# A nanobody against a bacterial Hpt domain

The starting design was a nanobody that rested against the helices of a bacterial Hpt domain-containing protein, mainly through its CDR3 loop.

Target sequence: MSSTPIDVQAGIARIGDAEIWKEIVHDYIEVVEGLICEIGSSIRNQDALKLRQDAHAIKGSSLELQAGGMADLAAELEMMGRESRLDGSQEKYGQIQEEFRSLINFLSTTEGISVSG

Starting nanobody: QVQLVESGGGSVQAGGSLRLSCAASGYTSLIRVMGWFRQAPGKEREGVAALRTKSGSTYYADSVKGRFTVSLDNAKNTVYLQMNSLKPEDTALYYCAARLFLTPGPLEPERYDYWGQGTQVTVSA

Numbering runs sequentially along each chain, without an antibody scheme. All structures and effects on binding were predicted, not measured.

In CDR3, F101 lay against target I24, Y28, S61, E64 and L65. Binder L102 touched target E23, I24 and D27, with a backbone hydrogen bond to D27, and binder P104 met target I15 and I24. Binder R32 in CDR1 leaned on target V31 and formed a salt bridge with D27. Further salt bridges joined binder K54 in CDR2 to target E30, and binder R111 in CDR3 to target E64.

## The loops along the target helices

The first variant changed Y to Q at position 27 in CDR1, and the outcome was a predicted loss of binding. The tyrosine had only grazed target K50, Q53 and D54, yet with glutamine the nanobody could not be placed reliably. Such light contacts do little to explain the loss.

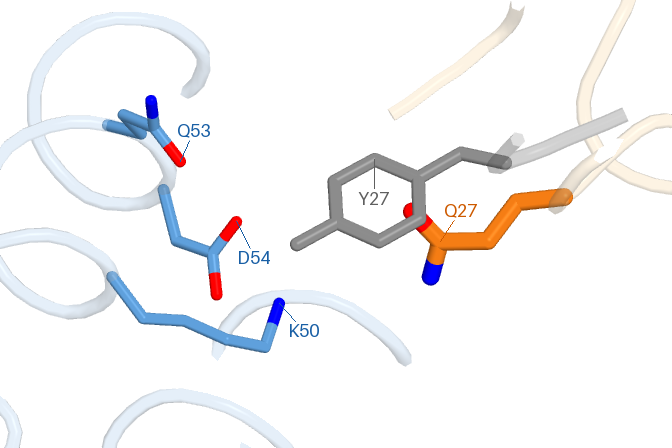
Y to Q at position 27 near target K50, Q53 and D54, with the old side chain in gray, the new one in orange and target residues in blue. Here and below, any dashes link polar atoms that lie close in one sampled model; the discussion ignores those that don't recur across predictions.

With S to V at position 55 and F to L at position 101, predicted binding was impaired. No dependable pose emerged. The CDR2 serine had made no lasting contact, whereas the phenylalanine had covered the patch around target I24 and Y28. Losing the ring is the likelier cause, though this variant did not isolate it.

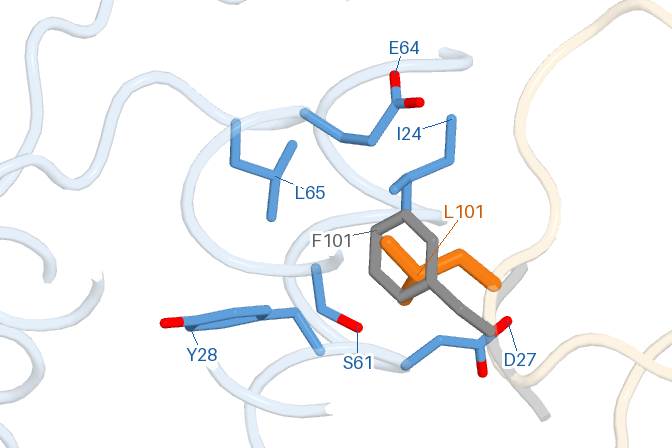
F to L at position 101, with target I24, Y28, S61, E64 and L65.

Changing R to I at position 32 and L to Y at position 102 probably lowered affinity, according to the prediction. Both original residues had engaged target D27. Isoleucine cannot form a salt bridge and tyrosine needs more room than leucine, so either might explain why the binding mode became uncertain.

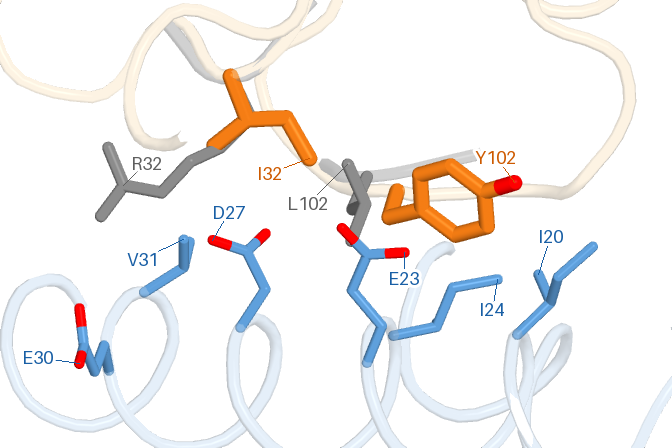
L to Y at position 102 and R to I at position 32, laid onto the earlier pose beside target E23, I24, D27 and V31.

On its own, R to K at position 32 reduced predicted binding. The pose was again unresolved, although the positive charge remained. Arginine's longer reach and flat guanidinium group may be needed to pair with target D27 while lying against V31.

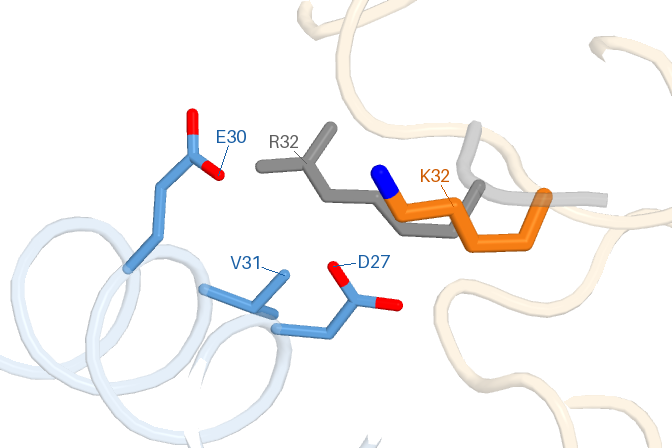
R to K at position 32, with target D27, E30 and V31.

The outcome of K to R at position 54 with D to G at position 113 was a loss of predicted binding. The lysine had paired with target E30, while the CDR3 aspartate had no regular partner on the target. Glycine may have loosened the loop, but no reliable complex was available to show this.

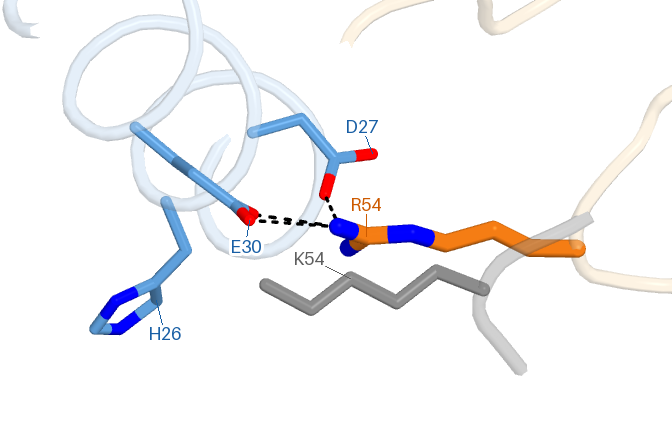
K to R at position 54, with target H26, D27 and E30.

Modelled binding under S to H at position 55 and L to K at position 102 was impaired. Lysine might seem suited to target E23 and D27, but the leucine had also covered the nonpolar I24. The variant found no convincing pose, and the histidine, at a position previously out of contact, could also have contributed.

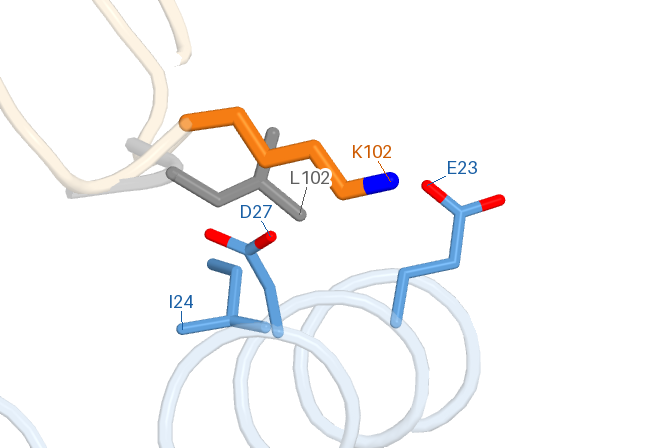
L to K at position 102, with target E23, I24 and D27.

## CDR1 and the patch around target I15

The prediction for L to Y at position 30 with R to K at position 52 was a probable gain in affinity. In CDR1, the leucine had just brushed target L35, whereas the larger tyrosine settled against V31. In CDR2, the arginine's faint contact with target E23 disappeared. Elsewhere, binder R99 gained a salt bridge with target E64, and binder P104 left I15. Better packing by the ring is a plausible but unseparated cause. Both mutations were kept.

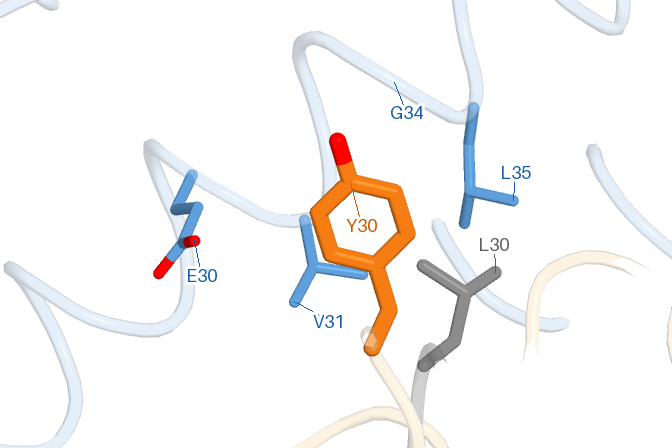
L to Y at position 30, with target E30, V31, G34 and L35.

Changing P to I at position 104 boosted predicted binding by a large margin. By then the proline only skimmed target E64. Isoleucine reached target I15, and binder F101 gained contact with target I58. A branched hydrocarbon suits this nonpolar patch, and removing proline may also have let CDR3 seat better. The mutation was carried forward.

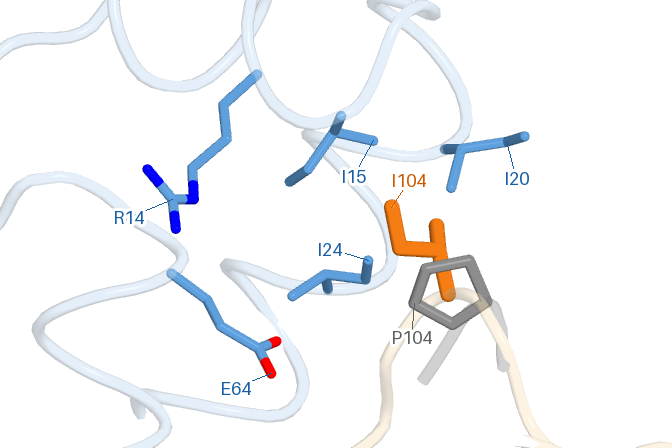
P to I at position 104, with target R14, I15, I20, I24 and E64.

The outcome of Y to N at position 27 with I to Y at position 104 was a large predicted loss. In the best design so far, Y27 lay against target L35, E38 and D54 and hydrogen-bonded to K50 and D54. The short asparagine scarcely reached K50 and D54. Binder Y104 spread across target I15, I24 and E64, but F101 lost target I58. The wider contact evidently did not compensate, and either mutation may have done the harm.

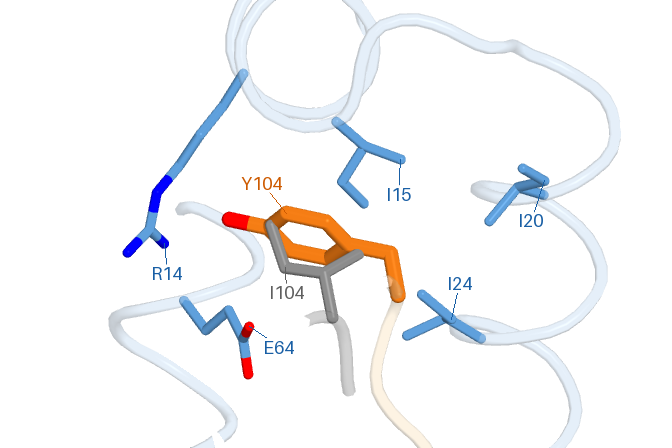
I to Y at position 104, with target R14, I15, I20, I24 and E64.

Under Y to F at position 27 and R to T at position 32, predicted binding was severely impaired, and the pose became indeterminate. Phenylalanine lacks the hydroxyl that probably served target K50 and D54. Threonine could not replace the arginine's salt bridges, which now involved both target D27 and E30. Polar anchors were thus removed at both positions together.

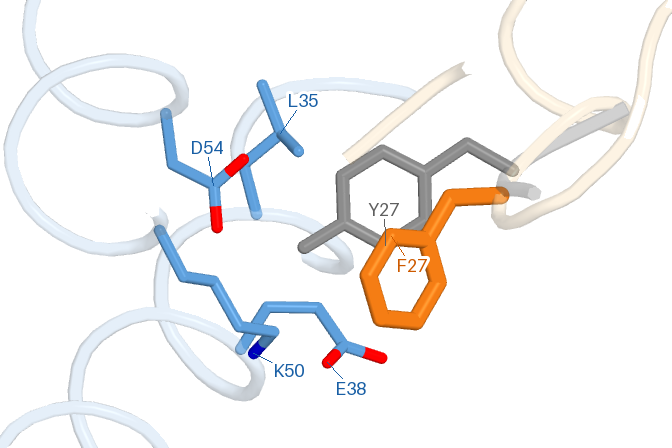
Y to F at position 27, laid onto the earlier pose beside target L35, E38, K50 and D54.

## The acidic side chains of the target

Combining K to R at position 54 with L to N at position 102 probably raised affinity, as modelled. The lysine had drifted to the limit of contact with target E30, and arginine restored the salt bridge. The leucine had hydrogen-bonded only through its backbone, to target D27. Asparagine bonded to both E23 and D27 and touched I24, suggesting that a compact amide suits this acidic edge. Both mutations were retained, and the earlier loss involving R54 may have reflected its partner mutation or the different background.

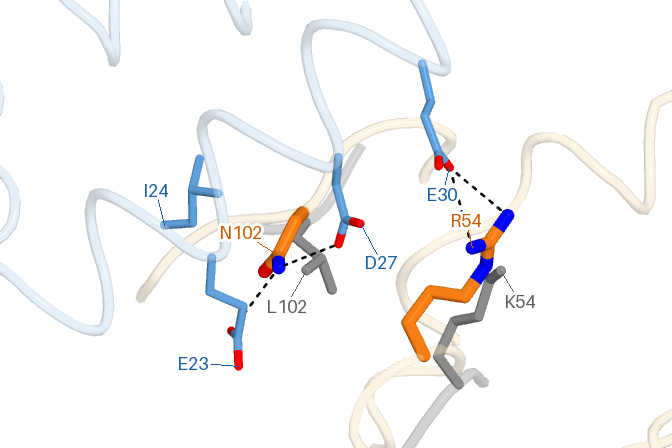
L to N at position 102 and K to R at position 54, with target E23, I24, D27 and E30.

Changing Y to K at position 27 and R to H at position 99 left predicted binding about as it was. Lysine exchanged the tyrosine's packing and hydrogen bonds for salt bridges with target E38 and D54, but sat near the like-charged K50. Histidine gave up the salt bridge to target E64. Binder Q1 and Y30 gained contacts, while L100, F101 and T103 lost some. These shifts may have cancelled out, and neither mutation was adopted here.

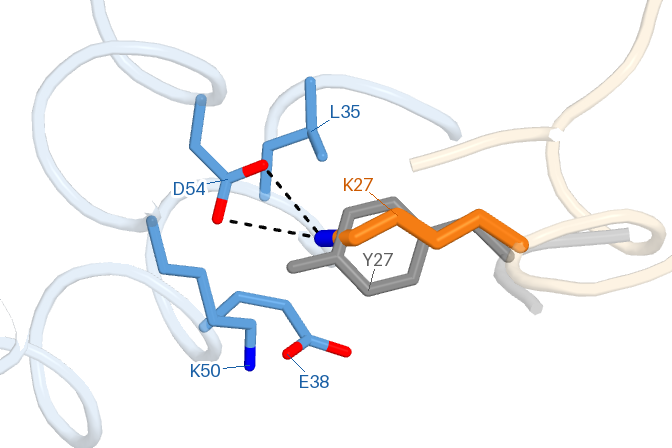
Y to K at position 27, with target L35, E38, K50 and D54.

The outcome of N to W at position 102 was a large loss of predicted binding. No credible pose remained. The bulky indole probably could neither fit beside target I24 nor reproduce the asparagine's hydrogen bonds to E23 and D27.

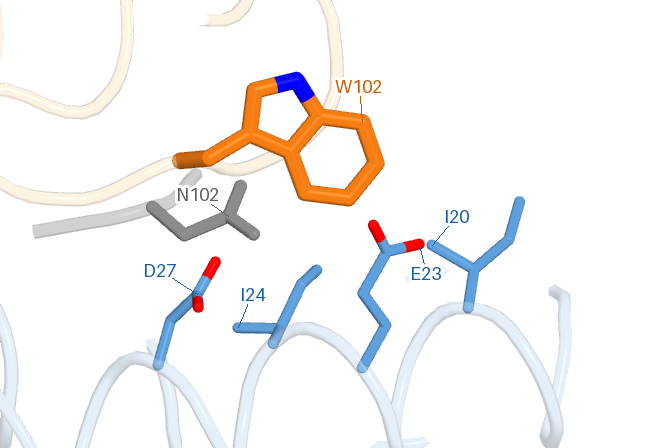
N to W at position 102, with target I20, E23, I24 and D27.

With Y to K at position 27 and T to I at position 103, modelled binding was greatly impaired. The nanobody no longer had a well-defined placement. The CDR3 threonine had hydrogen-bonded to target E64, which an isoleucine side chain cannot do. Since K27 had been tolerated alongside H99, suspicion falls on position 103, although it was not changed alone.

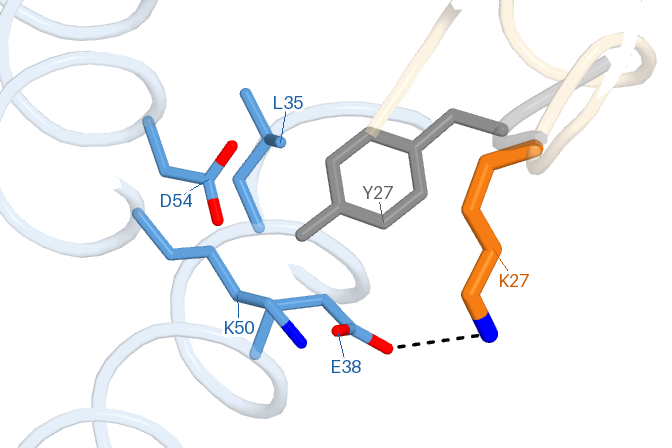
Y to K at position 27, with target L35, E38, K50 and D54.

## The central groove and its surroundings

The prediction for F to L at position 101 alone was a steep fall in affinity. The ring had come to lie among target Y28, V31, V32, L35, A57, I58 and S61. Leucine kept Y28 and S61 but otherwise shifted toward I24 and D27. Binder Y27 lost target D54 and binder Q1 its hydrogen bond to Q53, and new contacts from binder Y27, Y30 and R54 did not make up the difference. Leucine was probably too small to fill the groove.

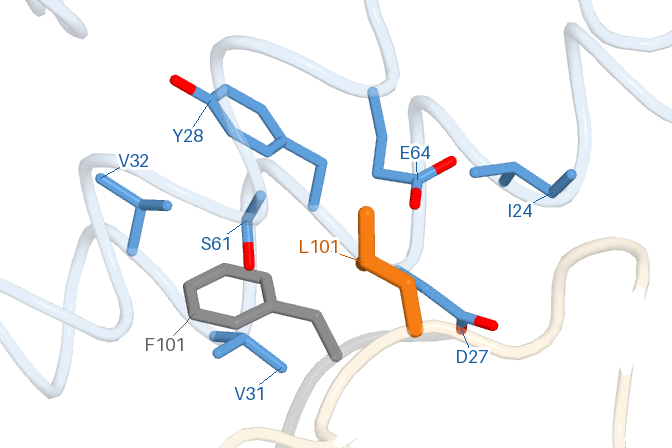
F to L at position 101, with target I24, D27, Y28, V31, V32 and S61.

Changing S to N at position 29 and R to H at position 99 boosted predicted binding. Neither residue at position 29 in CDR1 made lasting contact, and histidine again forfeited the salt bridge to target E64. Binder F101 also lost target I58, and binder T103 its bond to E64. The contacts do not explain the gain. Both mutations were kept.

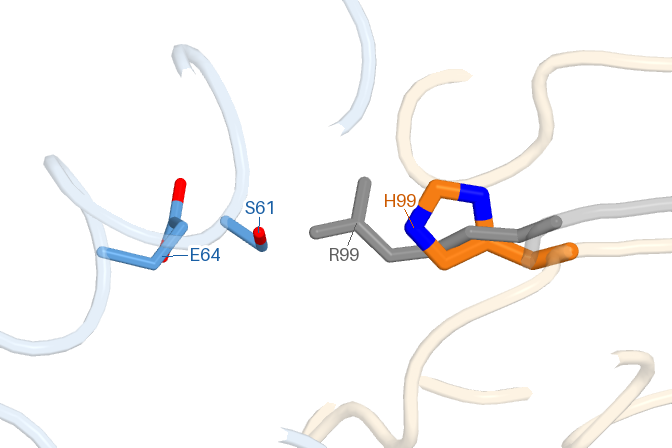
R to H at position 99, with target S61 and E64.

The outcome of P to L at position 106 was a predicted gain in binding. Neither residue touched the target consistently, but binder F101 regained target I58 and binder T103 recovered its hydrogen bond to E64. The effect was presumably indirect, through the shape of CDR3. The leucine was carried forward.

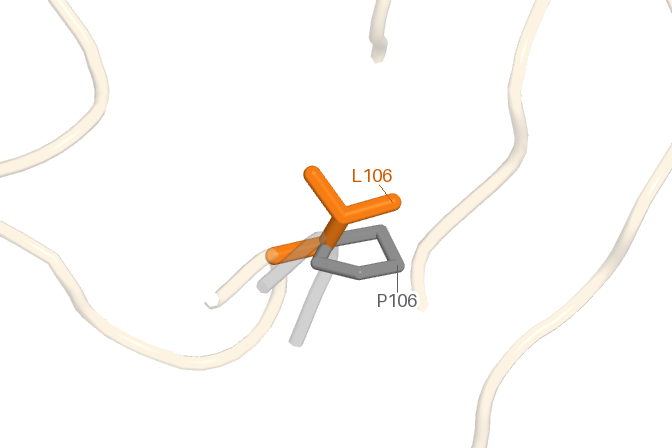
P to L at position 106, with no target residue close enough to be drawn.

Predicted binding under Y to F at position 30 and T to V at position 103 was sharply impaired. Binder Y30 had lain along target G34, L35 and E38 and hydrogen-bonded to E38, while T103 had bonded to target E64. Each mutation roughly preserved shape but removed a hydroxyl, and no trustworthy pose survived. At least one of these hydroxyls probably mattered.

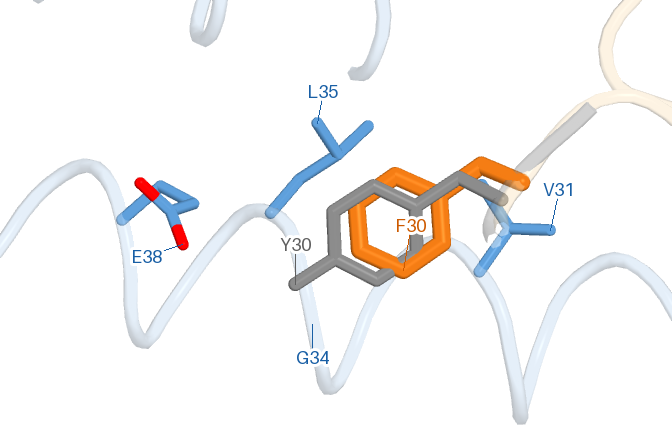
Y to F at position 30, with target V31, G34, L35 and E38.

## What the target wants from a binder

The best design overall carried N29, Y30, K52, R54, H99, N102, I104 and L106. It had a confidently modelled interface and was predicted to bind far better than the start.

Final nanobody: QVQLVESGGGSVQAGGSLRLSCAASGYTNYIRVMGWFRQAPGKEREGVAALKTRSGSTYYADSVKGRFTVSLDNAKNTVYLQMNSLKPEDTALYYCAAHLFNTIGLLEPERYDYWGQGTQVTVSA

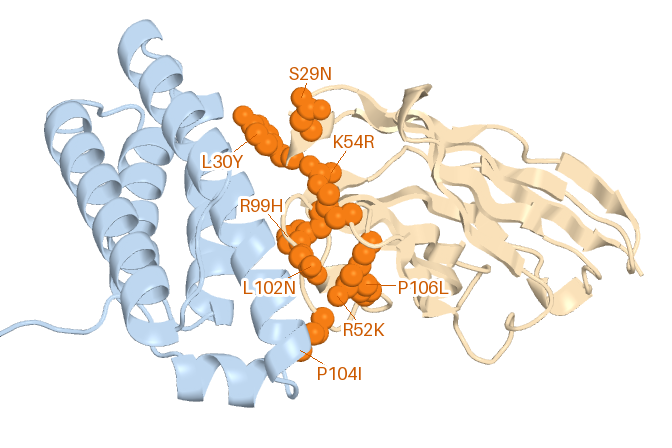
The whole final complex, with the target in pale blue, the binder in pale orange and side chains that differ from the start as orange spheres.

The predictions favor a nonpolar core bordered by hydrogen bonds and salt bridges. At the center, binder position 101 needs a large hydrophobic side chain such as phenylalanine for the groove around target Y28, V31 and I58. Binder L100 covers target L35, and position 104 favors isoleucine against target I15.

Around this core, the predictions favor partners for the target's acids. These are arginine at binder position 32 for D27 and E30, asparagine at 102 for E23 and D27, and threonine at 103 for E64. Tyrosines at binder positions 27 and 30 combine packing near target L35 with hydrogen bonds to K50, D54 and E38. In the final model, binder K52 and R111 also paired with target E23 and E64 respectively, and binder Q1 bonded to target Q53. Binder R54 no longer held a steady contact, and the salt bridge from position 99 was dispensable.

The clearest changes to avoid, on these predictions, are leucine at binder position 101, tryptophan at 102, lysine at 32 and glutamine at 27. Replacing the hydroxyl-bearing residues at 27, 30 or 103 with nonpolar ones also appears unfavorable, although that evidence came only from paired mutations.